Redesigning an antibody against ribosomal protein uL29

The target was large ribosomal subunit protein uL29 from Planctomycetota: MKARELREMSTEQLEALLRETSEALFRLRIQKQTERLASPMEPRMKRRLIARIKTILNERARAEAQKQGA

The starting antibody Fv, numbered sequentially along each chain, was: VH: EVQLLESGGGVVQPGGSLRLSCAASGFTFSSSAMNWVRQAPGRGLEWVSAIYPFRGRTYYADSVKGRFTISRDNSKNTLYLQMNSLRAEDTAVYYCAKSQTFYVGGVIAVSPAYWGQGTLVTVSS VL: DIVMTQSPLSLPVTPGEPASISCRSSQSLQNSNGNSFLDWYLQKPGQSPQLLIYLASNRYSGVPDRFSGSGSGTDFTLKISRVEAEDVGVYYCMQSTKEPKTFGQGTRLEIK

The two are predicted to dock like this:
């Protein structure tokens, strides 16, 4: 999912996507310890998505703090 | 079996304070987005505040910002709303609500799907 | 804030007949994929709100199939194909496209 698509989402939608992606990554790590992964690139893709979501959420938090200060 | 039970409502004078609690069970509380929604007597619903799992991020409606503080205690599965500097217009039934995530065709929707019974706050002048 | 406007505000209905409730938003609730972030809730007398419809047209678990939602963008409709006595209450539309979430004024459905 591209950064543009993520920035169209509400903060609540991004929070939900972050939670679901993190749970999915956790399950893949457990599966890797006990079985082969069907897609070896899938954990890396999820880590990248998580990082992008966190970046956007932190940017929004900083922007909201500046508005309250003004 | 999601269960939400609000408490802490009552009668208070303008300028006073109250703390609402919402006891939660039947789901992983620490990873859930939680909401407070209020309904003034004879009026519609108003989303007041939310707390999100990522870094405990909080949101407040403009009408309560600076006066209300949402918090959660994950060890007790309890959501709180600290209400300070109460005004007559804060008189309402306050509902605790848990958001549910829905996936439809690769789209994420988040909707308050589980609601407590509500607790009444009356601010009388 | 996105303003949500419902009509009618009061809806007397004879049991067994259809009912239709309209909801309009001040700006589009549609994302780039064409999905509209519009929910419908019912608040029965003396009860908490309950979710009926999410993403404009999807029935929540346990909601009877006589309830249906339609519409997109800024115009939405909730239909009840045959009203039953248990359907009495206040119906709210709500948008979750932007924070803060905002509700319509409510439509009171009554048995006449």
């Amino acid at each position: 999912m591209k950064a543009r698509e993520l920035r169209e989402m509400s903060t609540e939608q991004l929070e939900a996507l972050l939670r679901e992606t993190s749970e999915a990554l956790f399950r893949l790590r457990i599966q890797k310890q006990t079985e082969r992964l069907a897609s070896p690139m899938e954990p890396r893709m999820k880590r990248r998505l998580i990082a992008r979501i966190k970046t956007i959420l932190n940017e929004r938090a900083r922007a909201e703090a500046q508005k309250q200060g003004a | 079996e999601v269960q939400l039970l609000e408490s802490g409502g009552g009668v208070v004078q303008p300028g006073g304070s109250l703390r609402l609690s919402c006891a939660a069970s039947g789901f992983t509380f620490s990873s859930s987005a939680m909401n407070w929604v209020r309904q003034a007597p004879g009026r519609g619903l108003e989303w007041v505040s939310a707390i999100y799992p990522f870094r405990g991020r909080t949101y407040y409606a403009d009408s309560v910002k600076g006066r209300f503080t949402i918090s959660r205690d994950n060890s007790k599965n309890t959501l709180y709303l600290q209400m300070n500097s109460l005004r007559a217009e804060d008189t309402a039934v306050y509902y605790c609500a848990k958001s549910q995530t829905f996936y439809v065709g690769g789209v994420i929707a988040v909707s308050p799907a589980y609601w407590g019974q509500g607790t009444l706050v009356t601010v009388s002048s | 804030d996105i303003v949500m406007t419902q009509s009618p505000l009061s809806l007397p209905v004879t049991p067994g007949e259809p009912a239709s409730i309209s909801c309009r938003s001040s700006q589009s609730l549609q994302n780039s994929n064409g999905n509209s972030f519009l929910d419908w809730y019912l608040q029965k007398p003396g009860q908490s709100p309950q979710l009926l419809i999410y993403l404009a047209s999807n029935r929540y678990s346990g909601v009877p199939d006589r309830f249906s939602g339609s519409g997109s963008g800024t115009d939405f409709t909730l239909k009840i194909s045959r009203v039953e006595a248990e359907d009495v209450g206040v119906y709210y539309c709500m948008q979750s496209t932007k924070e803060p979430k905002t509700f319509g004024q409510g439509t009171r459905l009554e048995i006449k």

All structures and outcomes here were predicted rather than measured, so real binding may differ.

1. The first round paired heavy-chain F54Y with light-chain N33K. F54 lay against target L18, K54, L57 and N58, with a backbone hydrogen bond to E15, while N33 had no lasting contact. The pair ranked higher and became the template. Y54 kept most of those contacts and K33 still had none, but heavy-chain I108 reached target A16, and the light chain gained hydrogen bonds to target E8 and T11. The antibody may have settled more snugly, though neither substitution could be credited alone.

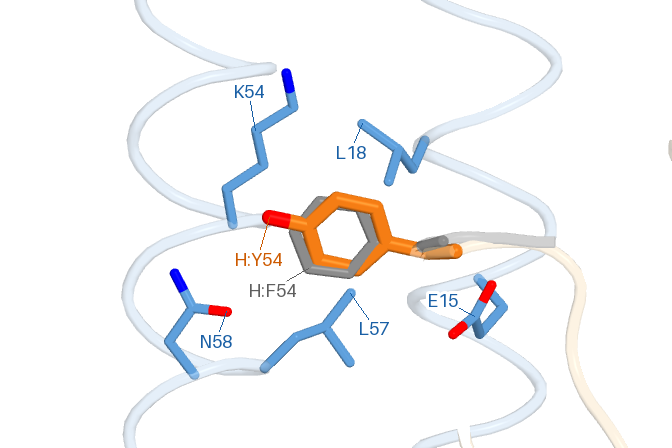
Heavy-chain F54Y beside target E15, L18, K54, L57 and N58, with the old side chain gray, the new one orange and target residues blue. Throughout, dashed lines are the polar contacts of just the one model drawn; a bond that most other predictions lack is treated as absent in the text.

2. Heavy-chain Y103R replaced a tyrosine resting on target E20. It was predicted to be harmless but no improvement, and was not kept. The arginine formed a salt bridge with E20, apparently worth about as much as the ring contact it replaced.

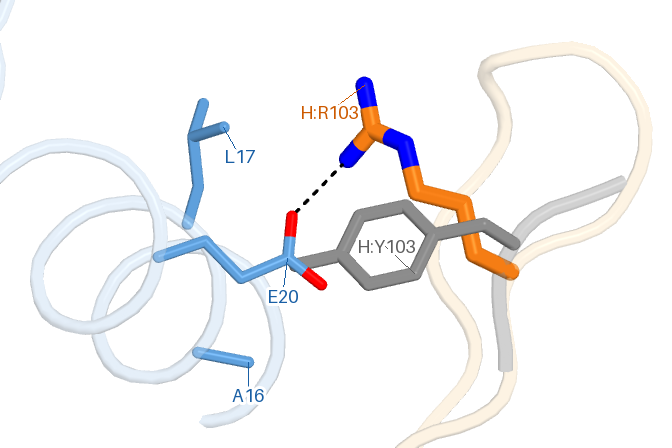
Heavy-chain Y103R with target A16, L17 and E20.

3. Light-chain T97R lengthened a residue that only grazed target S10. The variant was a poorer predicted binder and was dropped. R97 hydrogen-bonded to the backbone of target E8, but light-chain E99 lost its bond to the backbone of target E12, and heavy-chain K65 its salt bridge with target E64. Accommodating the arginine may have shifted the interface.

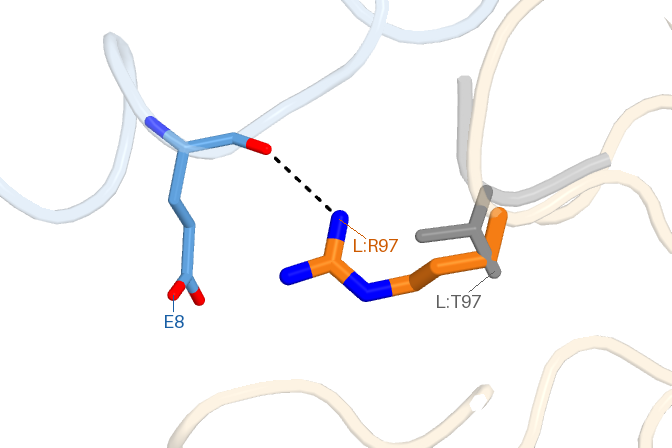
Light-chain T97R next to target E8.

4. Heavy-chain N35T/I108D came together with light-chain N31I/F37M. I108 covered target A16 and L17, F37 leaned on target Q13, and N35 and N31 brushed target E12 and E8, respectively. This set ranked far lower and was discarded. No reliable bound structure emerged. Placing a charged aspartate against a nonpolar patch was a plausible cost, but any of the substitutions could have contributed.

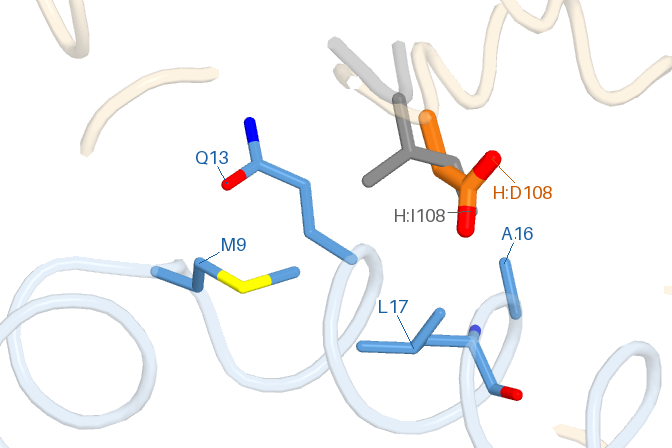
Heavy-chain I108D laid onto the earlier design's pose, with target M9, Q13, A16 and L17.

5. This round combined heavy-chain S31D/R57I/Y103R with light-chain T97R. The backbone of S31 bonded to target R19, while R57 bonded to the backbone of target L57 and touched A61. Y103 and T97 sat by target E20 and S10. The combination was a better predicted binder and became the template. I57 nestled against target T11, L57 and A61, a largely nonpolar surface suited to a branched hydrocarbon. D31, R103 and R97 formed salt bridges with target R19, E20 and E8, respectively. Since neither arginine had helped alone, the gain probably involved the other substitutions or the combination.

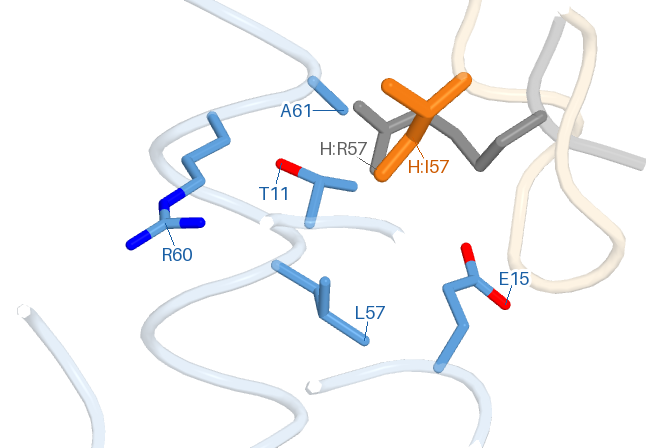
Heavy-chain R57I among target T11, E15, L57, R60 and A61.

6. Heavy-chain Y52E/S99L replaced a ring spanning target T11, E12 and E15, and a serine hydrogen-bonded to E12. The pair was predicted to be very harmful, so the template stood. E52 put a negative charge close to target E15, and L99 touched target E12 without being able to hydrogen-bond through its side chain. Heavy-chain Y54 also lost its hold on target E15. Repulsion and the missing polar partner probably both mattered on this acidic surface.

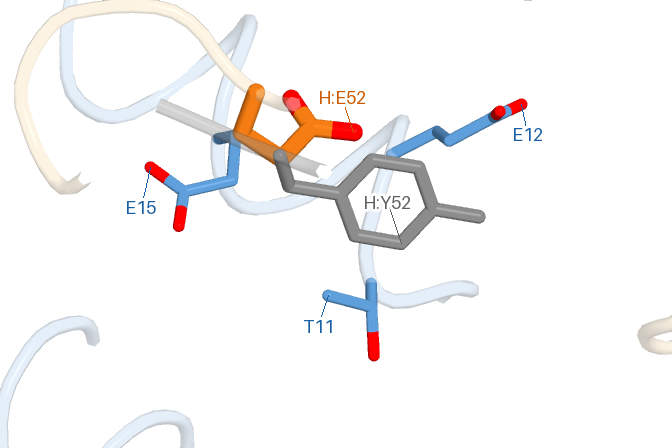
Heavy-chain Y52E with target T11, E12 and E15.

7. Next came heavy-chain D31E/R55K. D31 had a salt bridge with target R19, while R55 hydrogen-bonded to target N58, touched A61 and lay near the similarly charged R62. The ranking hardly moved, and neither substitution was kept. E31 still touched target R19, without the bridge. K55 kept the hydrogen bond but gave up both the close packing and the approach to target R62, so small gains and losses may have cancelled.

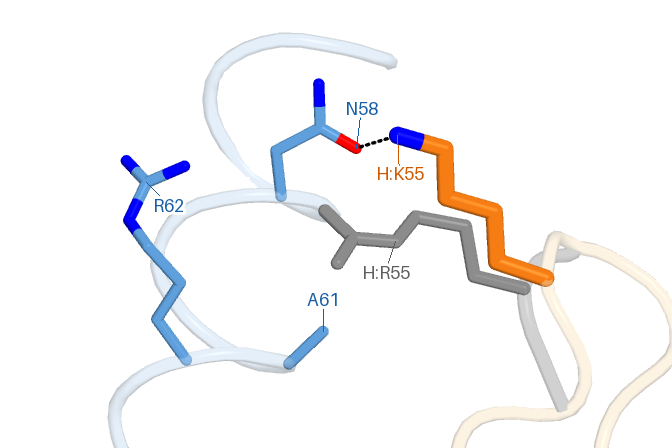
Heavy-chain R55K near target N58, A61 and R62.

8. Heavy-chain I57R restored the original arginine where isoleucine contacted target T11, L57 and A61. The reversion ranked far lower, and I57 stayed. Arginine regained its bond to the backbone of target L57 but lost the contact with T11, while heavy-chain A33 and Y54 also lost contacts. This isolated one substitution from round 5 and showed that isoleucine mattered in this template, probably because it fitted the nonpolar patch better than a long, charged side chain.

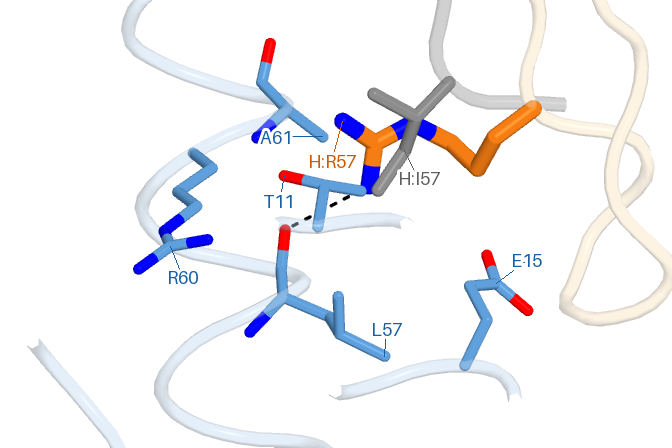
Heavy-chain I57R among target T11, E15, L57, R60 and A61.

9. Light-chain E99T shortened a glutamate that lay against target T11 and hydrogen-bonded to the backbone of T11 and E12. The result, a poorer predicted binder, was set aside. Threonine made no lasting contact, and light-chain S32 and R97 lost interactions with target E8. Backbone NH groups at the start of a helix often welcome a carboxylate, and threonine probably lacked the reach and charge to serve them.

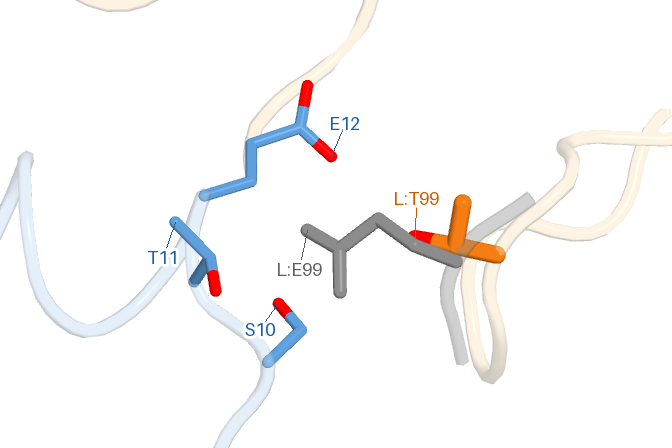
Light-chain E99T with target S10, T11 and E12.

10. Heavy-chain D31E, now alone, lengthened the acid paired with target R19. It ranked level with the template, which kept D31. Glutamate maintained the salt bridge this time but also approached the negative target E23. Either acid seemed acceptable, with nothing gained from extra length.

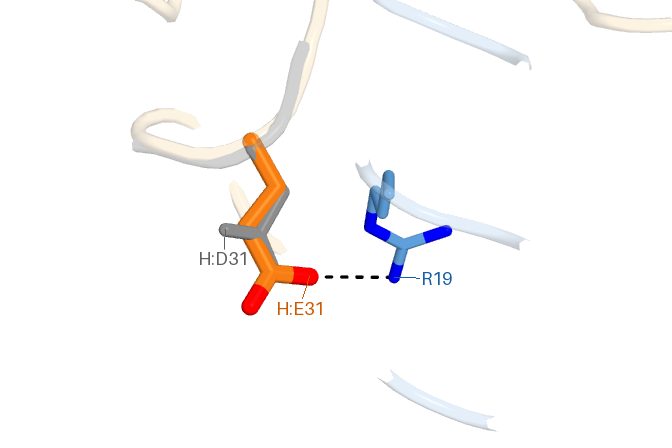
Heavy-chain D31E beside target R19.

11. Heavy-chain R103L removed the arginine that formed a salt bridge with target E20. The substitution was predicted to be harmless, though it was not adopted. Leucine made only glancing contact with E20. Together with round 2, this suggested that the bridge added little, as is common for charge pairs that compete with water.

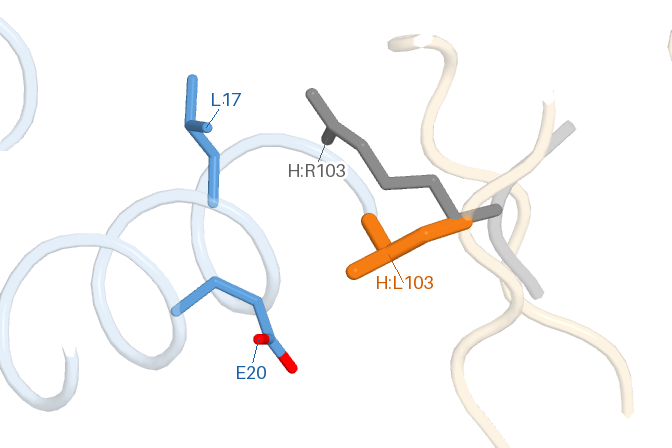
Heavy-chain R103L with target L17 and E20.

12. Heavy-chain Y52K/P53N was joined by light-chain R97N/E99S. Y52 covered target T11, E12 and E15, and P53 skimmed target E15. R97 held target E8, and E99 the backbone of target T11 and E12. The variant was a much poorer predicted binder and went no further. K52 formed a salt bridge with target E12, but the other new residues made little or no contact, and heavy-chain S99 lost its bond to that glutamate. A matching charge apparently could not offset the combined losses.

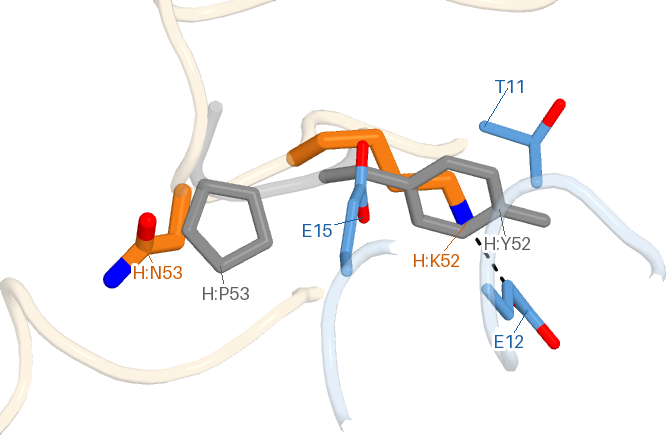
Heavy-chain Y52K/P53N by target T11, E12 and E15.

13. This round tried heavy-chain D31E/S99H with light-chain S96Q/E99N. D31 paired with target R19, S99 bonded to target E12, S96 lightly met target S10 and Q13, and E99 held the target backbone at T11 and E12. The set ranked lower and was rejected. E31 let go of target R19, H99 touched target E12 without a hydrogen bond, and Q96 and N99 made only faint contact. New interactions, including a bond from heavy-chain Y52 to target E12, seemingly fell short of replacing those lost.

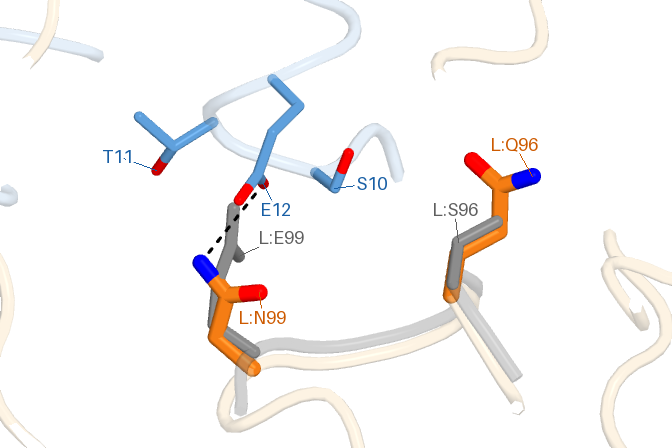
Light-chain S96Q/E99N near target S10, T11 and E12.

14. Heavy-chain D31S/Y52D/P53F/S99D altered the partner of target R19 along with the ring, proline and serine gathered around target T11, E12 and E15. It was predicted to be very harmful, leaving the template unchanged. The antibody could not be placed with confidence, so its contacts were unknown. New aspartates facing the target's glutamates may have caused repulsion, echoing round 6.

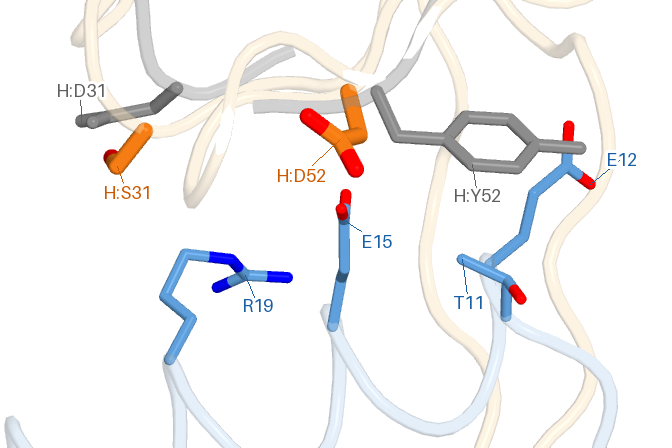
Heavy-chain D31S/Y52D with target T11, E12, E15 and R19.

15. Heavy-chain D31W/P53N accompanied light-chain E99F/K101V. D31 and K101 had salt bridges with target R19 and E12, respectively, E99 bonded to the target backbone, and P53 grazed target E15. The design ranked far below the template and was dropped. Its binding arrangement was too uncertain to interpret, but exchanging charged partners for hydrophobic side chains plausibly left polar target groups unsatisfied.

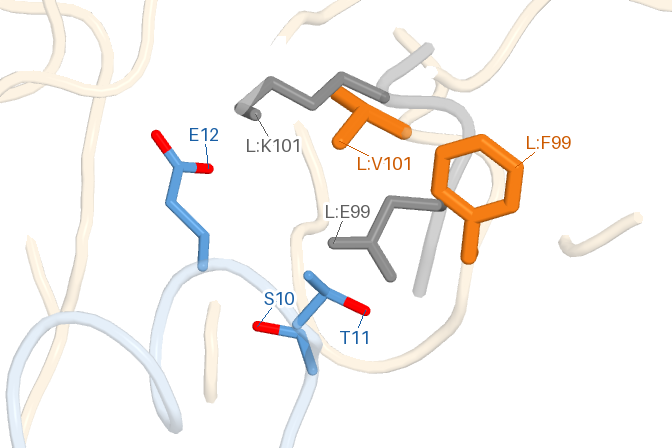
Light-chain E99F/K101V beside target S10, T11 and E12.

16. Heavy-chain P53S/Y54L/T58R/I108F reached across several patches. P53 bordered target E15, Y54 sat among target E15, L18, K54, L57 and N58, T58 hydrogen-bonded to target Q68, and I108 covered target A16 and L17. A much poorer predicted binder resulted, and nothing was carried forward. Without a dependable complex, the cause stayed unclear, though losing the ring or crowding the other sites could have spoiled the fit.

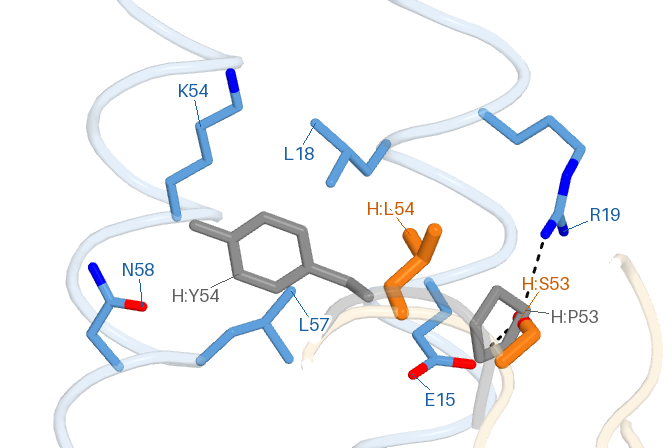
Heavy-chain P53S/Y54L with target E15, L18, R19, K54, L57 and N58.

17. Light-chain K101Y replaced the lysine that formed a salt bridge with target E12. It was predicted to be helpful and entered the template. Tyrosine hydrogen-bonded to the same glutamate, while some heavy-chain contacts with target E15, A16 and A61 disappeared. The contacts alone did not explain the gain. A rigid, neutral hydrogen-bond donor may have been less costly to enclose than a flexible, charged lysine.

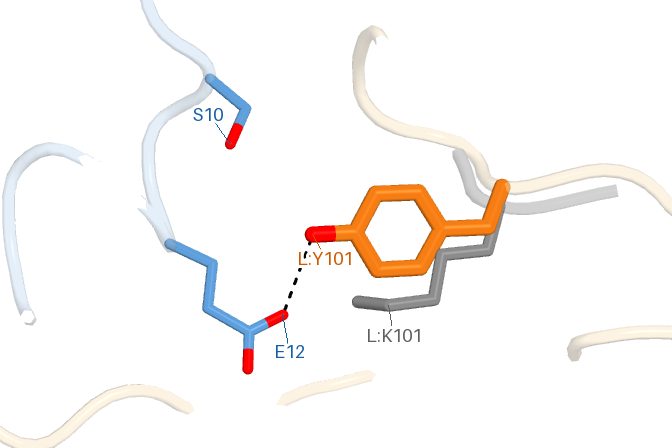
Light-chain K101Y next to target S10 and E12.

The best design came from round 17 and carried heavy-chain S31D/F54Y/R57I/Y103R with light-chain N33K/T97R/K101Y. It ranked far higher than the start and had a confidently predicted interface. Its sequence was: VH: EVQLLESGGGVVQPGGSLRLSCAASGFTFSDSAMNWVRQAPGRGLEWVSAIYPYRGITYYADSVKGRFTISRDNSKNTLYLQMNSLRAEDTAVYYCAKSQTFRVGGVIAVSPAYWGQGTLVTVSS VL: DIVMTQSPLSLPVTPGEPASISCRSSQSLQNSKGNSFLDWYLQKPGQSPQLLIYLASNRYSGVPDRFSGSGSGTDFTLKISRVEAEDVGVYYCMQSRKEPYTFGQGTRLEIK

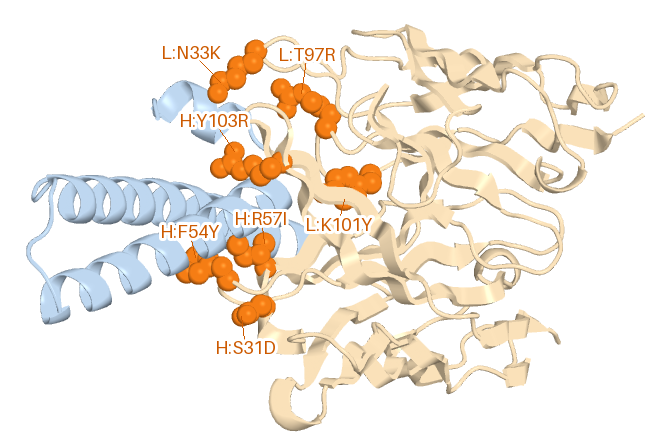
The final complex, with the target pale blue, the antibody pale orange and side chains that differ from the start as orange spheres.

Against this target, the predictions favored nonpolar and aromatic packing alongside well-placed hydrogen bonds. The clearest preference was for isoleucine over arginine at heavy-chain 57, facing target T11, L57 and A61. Single substitutions also favored glutamate at light-chain 99, reaching the backbone of target T11 and E12, and tyrosine at light-chain 101, bonding to target E12.

Less directly, combined substitutions supported keeping aromatic rings at heavy-chain 52 and 54 around target E15, a small hydrogen-bond donor at heavy-chain 99 for target E12, and an aliphatic side chain at heavy-chain 108 over target A16 and L17. Other positions were more forgiving: either acid served at heavy-chain 31 opposite target R19, and tyrosine, arginine and leucine fared similarly at heavy-chain 103.

The predictions argued against adding acids near target E12 and E15, placing charges on the nonpolar patches, or giving up light-chain E99. An extra salt bridge was not by itself a sign of better predicted binding.